# Designing an antibody Fv against a bacterial TIGR02647 family protein

Target sequence: MVFTQALVAELEILALFNLGNAQEEGIKVHNDAAPEIVAAARRLHDKGLLSRPDGGYLTSLGLDAAEQAQNLLTILAGPR

Starting Fv, with heavy (HC) and light (LC) chains each numbered sequentially: VH: QVQLLESGAELARPGASVKLSCKASGYSFTSRLMQWVRQRPGQGLEWIGAINLIIGRARYSQKFKGKATLTADTSSSTASMQLSSLASEDSAVYYCARSEKHKAYWGQGTSVTVSS VL: DIQMTQSPSSLSASLGGKVTITCKANQDIYKFLAWYQHKPGKGPRLLIYYTDKLDSGISSRFSGSGSGRDYSFSISNLEPEDAATYYCLQYFSEPLTFGGGTKLEIK

Backbone model:
């Protein structure tokens, strides 16, 4: 499948950011969250998209990725 | 080996516009941004902005809003920058770079000279 | 905007020696800091990314360190080809910002 569980977990994290107010607060993925989400945050950091392995802020590259993910969600979740 | 093919030197008069192009050779599915930077004579490097090569969305340094317009042709992996209302302070070498995660690889630069 | 203060603005050093250049950010950049070498007539060349990671094909004579707001870059065993201007670049957030540059001369 093109949308593996690992990739979906990364997209879920990117979708958490509020892109409309310049990231006034970051996010935190706690160690007791679902293992897939903990691992996804680390992978996003390894890719240079998050400031910290457990979340933090979007980097400039992360902002681009999150915008693409959230634009897609808007299209797919639009009116029936 | 990432290579960028940049358009040739430009000579323009004040008030004119020029369009610079930057084409990435080879395909990289992890590299979606083209960065633009300039260096005026005797000055350091300045970031102009970036464009997403897939969706065509551009972002600009505040200094270059209204001066630079970034576009992309997704079918050819080519980014372009139009510089409008040229003035002598726009004379510089302009660089493009293709970003890949933590890294960016820059072209050789395109010289723009604005003279009356 | 994140401002990068790079020191010194110029250096002169002998072959075989060592130099160190620093960059200080006005806020945390979480180690998203790169070092570039720039020679006239050529594009900037990536040396180090993410504070201390060498780009492919770059000599281990180049090194970087730092965290938070304070970052350093060093060249050991200087060679004639190291004469260039060196820039730090923060790439944590837009606008991306360069340090003012350090012109290195080899004497």
């Amino acid at each position: 499948m093109v949308f593996t569980q690992a990739l979906v977990a990364e997209l879920e994290i990117l979708a958490l950011f509020n892109l409309g107010n310049a990231q006034e607060e970051g996010i935190k993925v706690h160690n007791d969250a679902a293992p897939e989400i903990v691992a996804a945050a680390r992978r996003l950091h390894d890719k240079g998209l998050l400031s910290r392995p457990d979340g933090g802020y979007l980097t400039s590259l992360g902002l681009d990725a999150a915008e693409q993910a959230q634009n897609l969600l808007t299209i797919l979740a639009g009116p029936r | 080996q990432v290579q960028l093919l940049e358009s040739g030197a430009e000579l323009a008069r004040p008030g004119a516009s020029v369009k610079l192009s930057c084409k990435a050779s080879g395909y990289s599915f992890t590299s979606r941004l083209m960065q633009w930077v300039r260096q005026r004579p005797g000055q350091g490097l300045e970031w102009i902005g970036a464009i997403n090569l897939i969706i065509g969305r551009a972002r600009y340094s505040q200094k270059f809003k209204g001066k630079a317009t970034l576009t992309a042709d997704t079918s050819s992996s080519t980014a372009s920058m139009q510089l409008s209302s040229l003035a002598s302070e726009d004379s510089a070498v302009y660089y493009c770079a293709r970003s890949e995660k933590h890294k960016a690889y820059w072209g050789q630069g395109t010289s723009v000279t604005v003279s009356s | 905007d994140i401002q990068m203060t790079q020191s010194p603005s110029s250096l002169s050093a002998s072959l075989g020696g060592k130099v160190t250049i620093t960059c200080k950010a006005n806020q945390d950049i979480y180690k998203f800091l790169a070092w570039y070498q720039h020679k006239p007539g050529k594009g900037p060349r990536l040396l180090i990314y993410y504070t201390d990671k060498l780009d492919s094909g770059i000599s281990s004579r180049f090194s970087g360190s730092g965290s938070g707001r304070d970052y350093s870059f060093s060249i050991s065993n200087l060679e004639p080809e190291d004469a260039a201007t060196y820039y730090c670049l923060q790439y944590f957030s837009e606008p991306l910002t360069f340090g003012g540059g350090t012109k290195l001369e080899i004497k």

All structures and binding outcomes here come from prediction rather than measurement.

## Round 1

Q: In what direction, if any, would HC N52M with LC S93K move predicted binding?

A: Sharply upward, and this variant becomes the baseline. The starting design cannot be placed reliably on the target. Now LC K93 in CDR-L3 hydrogen-bonds to the backbone of target L58, while HC M52 in CDR-H2 grazes target L61, D64 and Q68. Lysine's reach and methionine's flexible, nonpolar chain may both help.

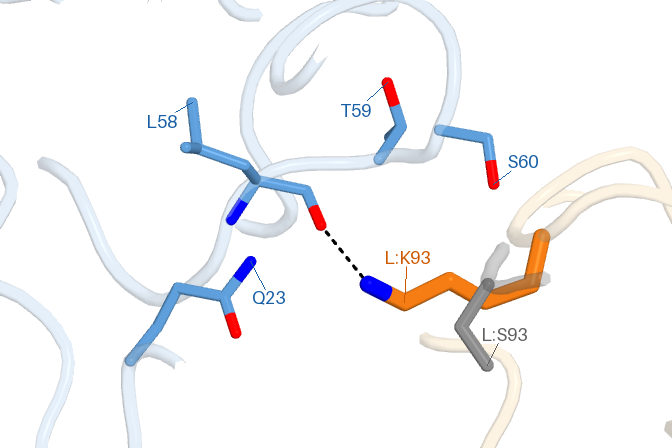
LC S93K near target L58, T59 and S60, with the old side chain gray, the new one orange and target residues blue. Throughout, dashed lines are the polar contacts of just the one model drawn; a bond that most other predictions lack is treated as absent in the text.

## Round 2

Q: Does the variant with HC M52N, HC K101L and LC E94D show enhanced predicted affinity over the baseline?

A: No, greatly diminished, so the baseline stays. HC N52 no longer reaches target L61, and CDR-H3 position 101 shifts from target K47 to L61. LC D94 hydrogen-bonds to target S60 but no longer nestles against it. HC R59 gains a bond to S60, yet both it and HC R57 stop lying against target D64, and R57 loses its salt bridge there. That weakened hold may explain the drop.

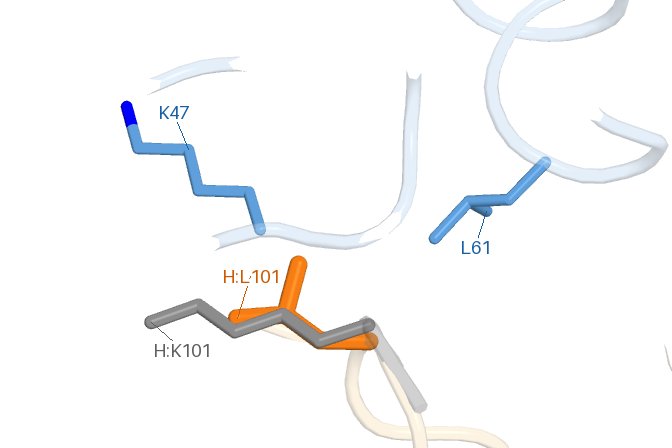
HC K101L with target K47 and L61, the old binder overlaid on the new pose.

## Round 3

Q: Can I order LC Y50R with LC E94D without worrying about losing binding?

A: No, binding is predicted to drop, and neither change is kept. In CDR-L2, arginine preserves the hydrogen bond to target H45 but loses the ring's snug fit against it. LC D94 keeps glutamate's contacts with target S60. Elsewhere, HC R59 loses its salt bridge to target D64, and HC H102 lets go of target H45 and G48.

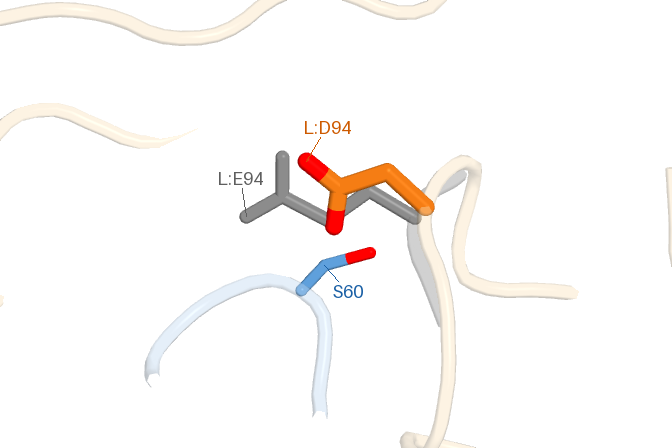
LC E94D beside target S60.

## Round 4

Q: Is predicted binding worse or better with HC L33F, HC H102Y and LC F32Y?

A: Far worse, with no dependable binding pose, so the baseline stands. Before the changes, HC L33 skims target L61, HC H102 bonds to the target H45 backbone and rests on G48, and LC F32 lies against target G48, S51 and T59. Each replacement is larger, so crowding is plausible.

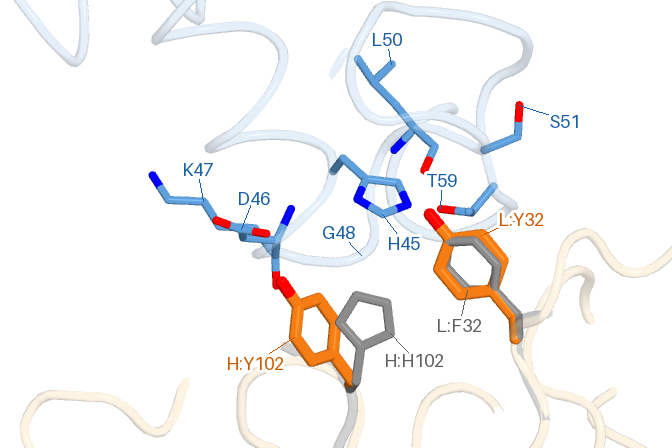
LC F32Y and HC H102Y overlaid on the earlier pose, near target H45, G48, S51 and T59.

## Round 5

Q: Which way, if any, would HC R32N, HC S99R and HC K101Y move predicted binding?

A: Upward, and all three enter the baseline. HC Y101 leans on target K47 as lysine did, but without a positive charge, which may suit that neighbor. HC R99 newly brushes target L61, while HC position 32 makes no lasting contact either way. HC R57 gains a salt bridge to target E67, although it and HC R59 lose close contact with target D64. HC H102 trades its backbone partner, target H45, for G48. No single change can be credited.

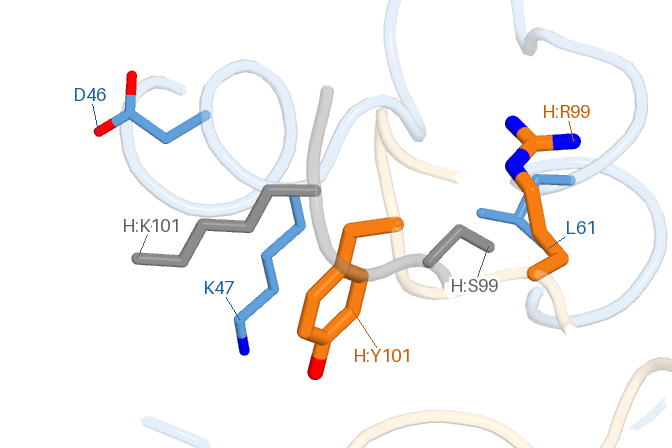
HC K101Y and HC S99R near target D46, K47 and L61.

## Round 6

Q: Do HC R59V, HC Y101W and LC F32Q together enhance predicted affinity?

A: No, it is greatly diminished, the pose becomes uncertain, and the baseline holds. Valine cannot replace HC R59's salt bridge to target D64. Glutamine removes the aromatic face covering target G48, S51 and T59, and tryptophan adds bulk beside target K47. Any of these could contribute.

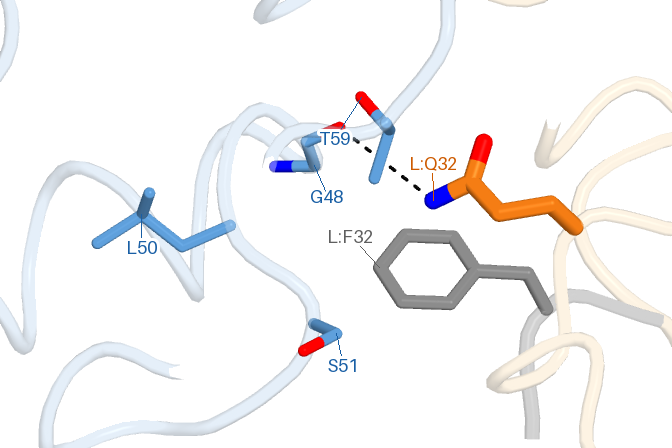
LC F32Q near target G48, L50, S51 and T59.

## Round 7

Q: Can I order HC L33F, HC H102Y and LC F92Y without risking binding?

A: No, predicted binding falls steeply and no reliable pose emerges, so all are dropped. LC F92 normally sits against target S51 and T59, where an added hydroxyl may not fit. Both HC changes also appear in round 4, which casts suspicion on that pair. Tyrosine may be unable to copy HC H102's bonds to the backbone of target D46 and G48.

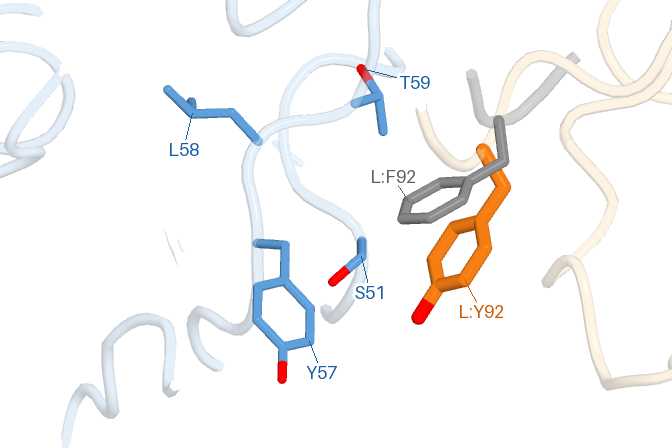
LC F92Y near target S51, Y57, L58 and T59.

## Round 8

Q: Is modelled binding worse or better with LC E94Y?

A: Better, and it joins the baseline. Glutamate puts a negative charge near target D64, itself negative. Tyrosine gives up a backbone hydrogen bond to target S60, but lies against both S60 and D64 and hydrogen-bonds to D64. Replacing repulsion with attraction probably explains the gain. HC R59 also adds contact with target L63 and a salt bridge to E67, while HC R99 bonds to target S60.

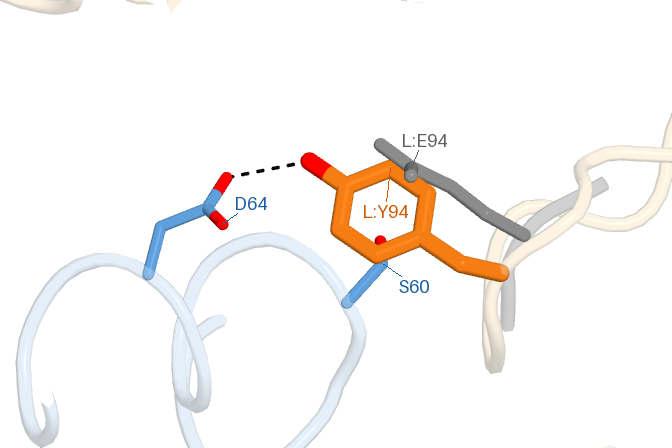
LC E94Y beside target S60 and D64.

## Round 9

Q: In what direction, if any, would LC Y91N move predicted binding?

A: Downward, so tyrosine stays. This CDR-L3 residue bonds to target S60 through its backbone, and asparagine does the same. What disappears is HC H102's bond to the target G48 backbone, suggesting that the ring helps indirectly by supporting CDR-H3.

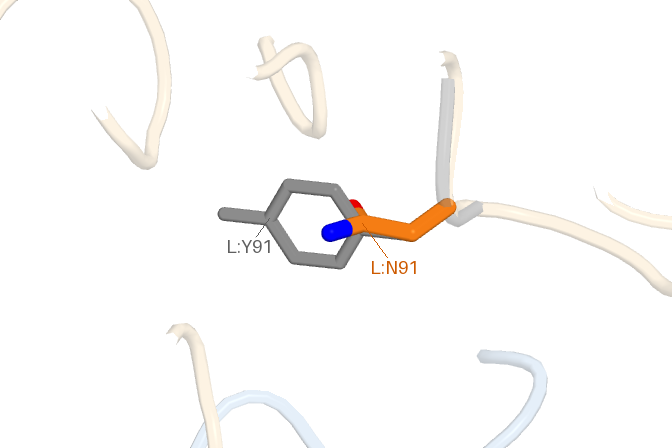
LC Y91N, with no target residue close enough to be drawn.

## Round 10

Q: Does the variant with HC Y101F, LC F32W and LC L96G show enhanced computed affinity?

A: No, much diminished, with no trustworthy placement, and the baseline is unchanged. Tryptophan may be too large for LC F32's spot against target G48, S51 and T59. Glycine removes a side chain that skims target S60 and could loosen CDR-L3, while HC F101 lacks the hydroxyl of the tyrosine beside target K47. Their effects cannot be separated.

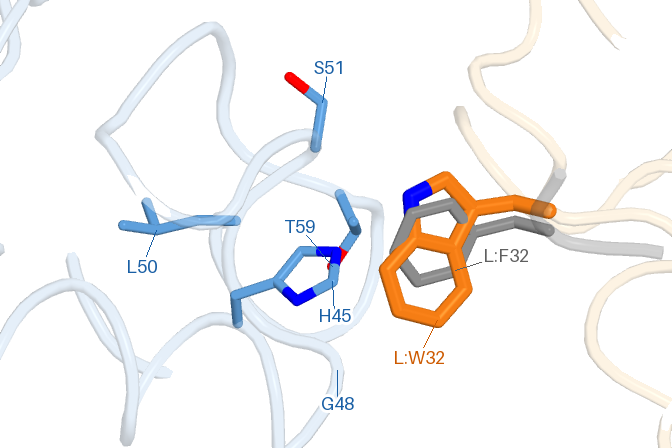
LC F32W near target H45, G48, S51 and T59.

## Round 11

Q: Can I order HC R99S with LC Y94T and expect to keep binding?

A: No, a large drop is predicted, the pose is unresolved, and neither is adopted. Serine is probably too short to make HC R99's bond to target S60, and threonine too small to span target S60 and D64 as LC Y94 does. Earlier designs hold a pose with HC S99, so threonine or the combination is the likelier cause.

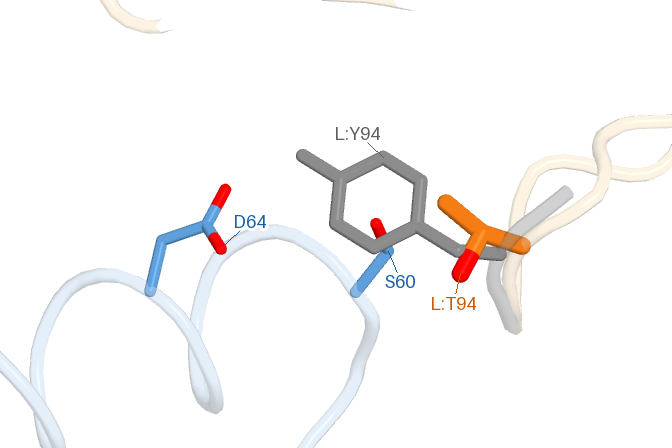
LC Y94T beside target S60 and D64.

## Round 12

Q: Is predicted binding worse or better with LC Y30R, LC Y91N and LC F92Y?

A: Much worse, without a credible pose, so the baseline remains. The changes remove the CDR-L1 ring resting on target S51 and Y57 and alter the CDR-L3 ring against target S51 and T59. LC Y91N alone costs less in round 9, so the other changes probably add to the damage.

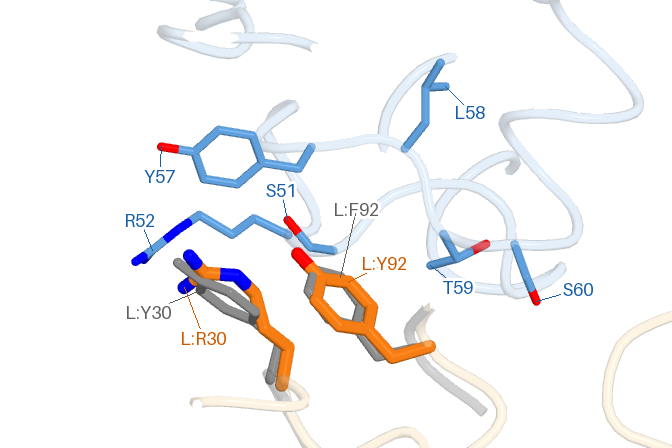
LC F92Y and LC Y30R near target S51, R52, Y57 and T59.

## Round 13

Q: Which way, if any, would HC Y101M, LC Y30W and LC L96Y move predicted binding?

A: Downward, and none is carried forward. HC M101 still meets target K47, LC W30 adds target R52 to its contacts with S51 and Y57, and LC Y96 grazes target L61 instead of S60. LC Y94 gains a backbone bond to S60. However, HC R59, R99 and H102 lose their links to target L63, S60 and the G48 backbone respectively, perhaps outweighing those gains.

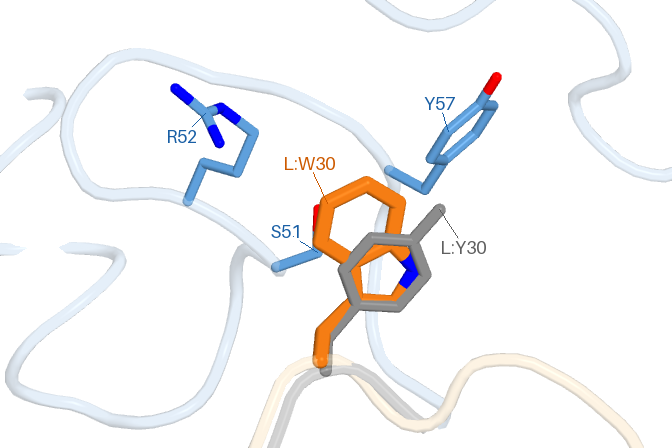
LC Y30W near target S51, R52 and Y57.

## Round 14

Q: Does LC Y30D with LC F92P enhance predicted affinity over the baseline?

A: No, it is diminished, so both rings stay. LC D30 only brushes target S51 and leaves Y57. LC P92 keeps the backbone-to-backbone bond with target S60 but no longer covers S51 and T59, and LC K93 loses its bond to target L58. The lost aromatic surface probably matters.

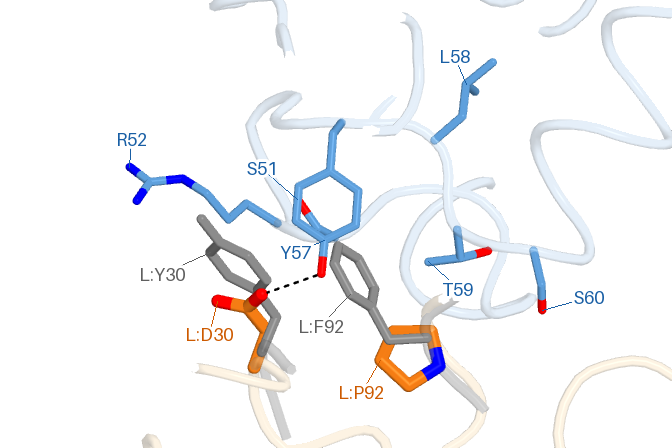
LC F92P and LC Y30D near target S51, Y57, T59 and S60.

## Round 15

Q: Can I order HC R99T, HC H102S and LC K93N without worrying about losing binding?

A: No, predicted binding drops sharply, and the baseline stands. HC T99 loses the bond to target S60. HC S102 abandons target D46 and G48 and merely grazes L61. LC N93 stays near target L58 and S60 but no longer bonds to the L58 backbone. These smaller side chains seem unable to reach their hydrogen-bond partners.

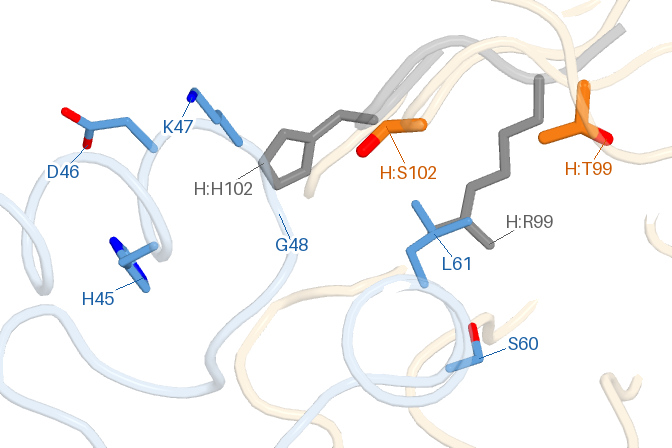
HC H102S and HC R99T near target D46, G48, S60 and L61.

## What this target wants

The best design comes from round 8 and carries HC R32N, N52M, S99R and K101Y with LC S93K and E94Y. It has a confidently modelled interface and is predicted to bind far better than the start.

Final sequence: VH: QVQLLESGAELARPGASVKLSCKASGYSFTSNLMQWVRQRPGQGLEWIGAIMLIIGRARYSQKFKGKATLTADTSSSTASMQLSSLASEDSAVYYCARREYHKAYWGQGTSVTVSS VL: DIQMTQSPSSLSASLGGKVTITCKANQDIYKFLAWYQHKPGKGPRLLIYYTDKLDSGISSRFSGSGSGRDYSFSISNLEPEDAATYYCLQYFKYPLTFGGGTKLEIK

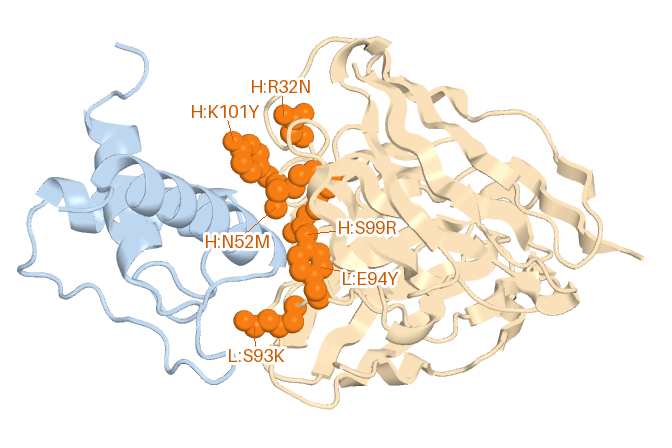
The final complex, with the target pale blue, the binder pale orange and side chains that differ from the start as orange spheres.

Along the target helix spanning S60 to Q68, the predictions favor arginines at HC 57 and 59 opposite acidic E67 and D64, with nonpolar HC M52 and I55 against Q68. The clearest single lesson is tyrosine rather than an acid at LC 94, beside target D64. Target S60 takes hydrogen bonds from HC R99 and the backbones of LC Y91 and F92.

Over the target's loops, they favor aromatic rings: LC Y30, F32 and F92 surround target S51 and together cover G48, Y57 and T59. HC Y101 meets target K47, and LC Y50 bonds to target H45. Exposed target backbone suits polar side chains with enough reach, namely LC K93 at L58 and HC H102 at D46 and G48.

The predictions disfavor negative charge near target D64, shortening the hydrogen-bonding side chains and removing the ring at LC 91. Replacing LC F32, LC F92 or HC H102 also looks risky, even with another aromatic, though those changes are only tested in combinations.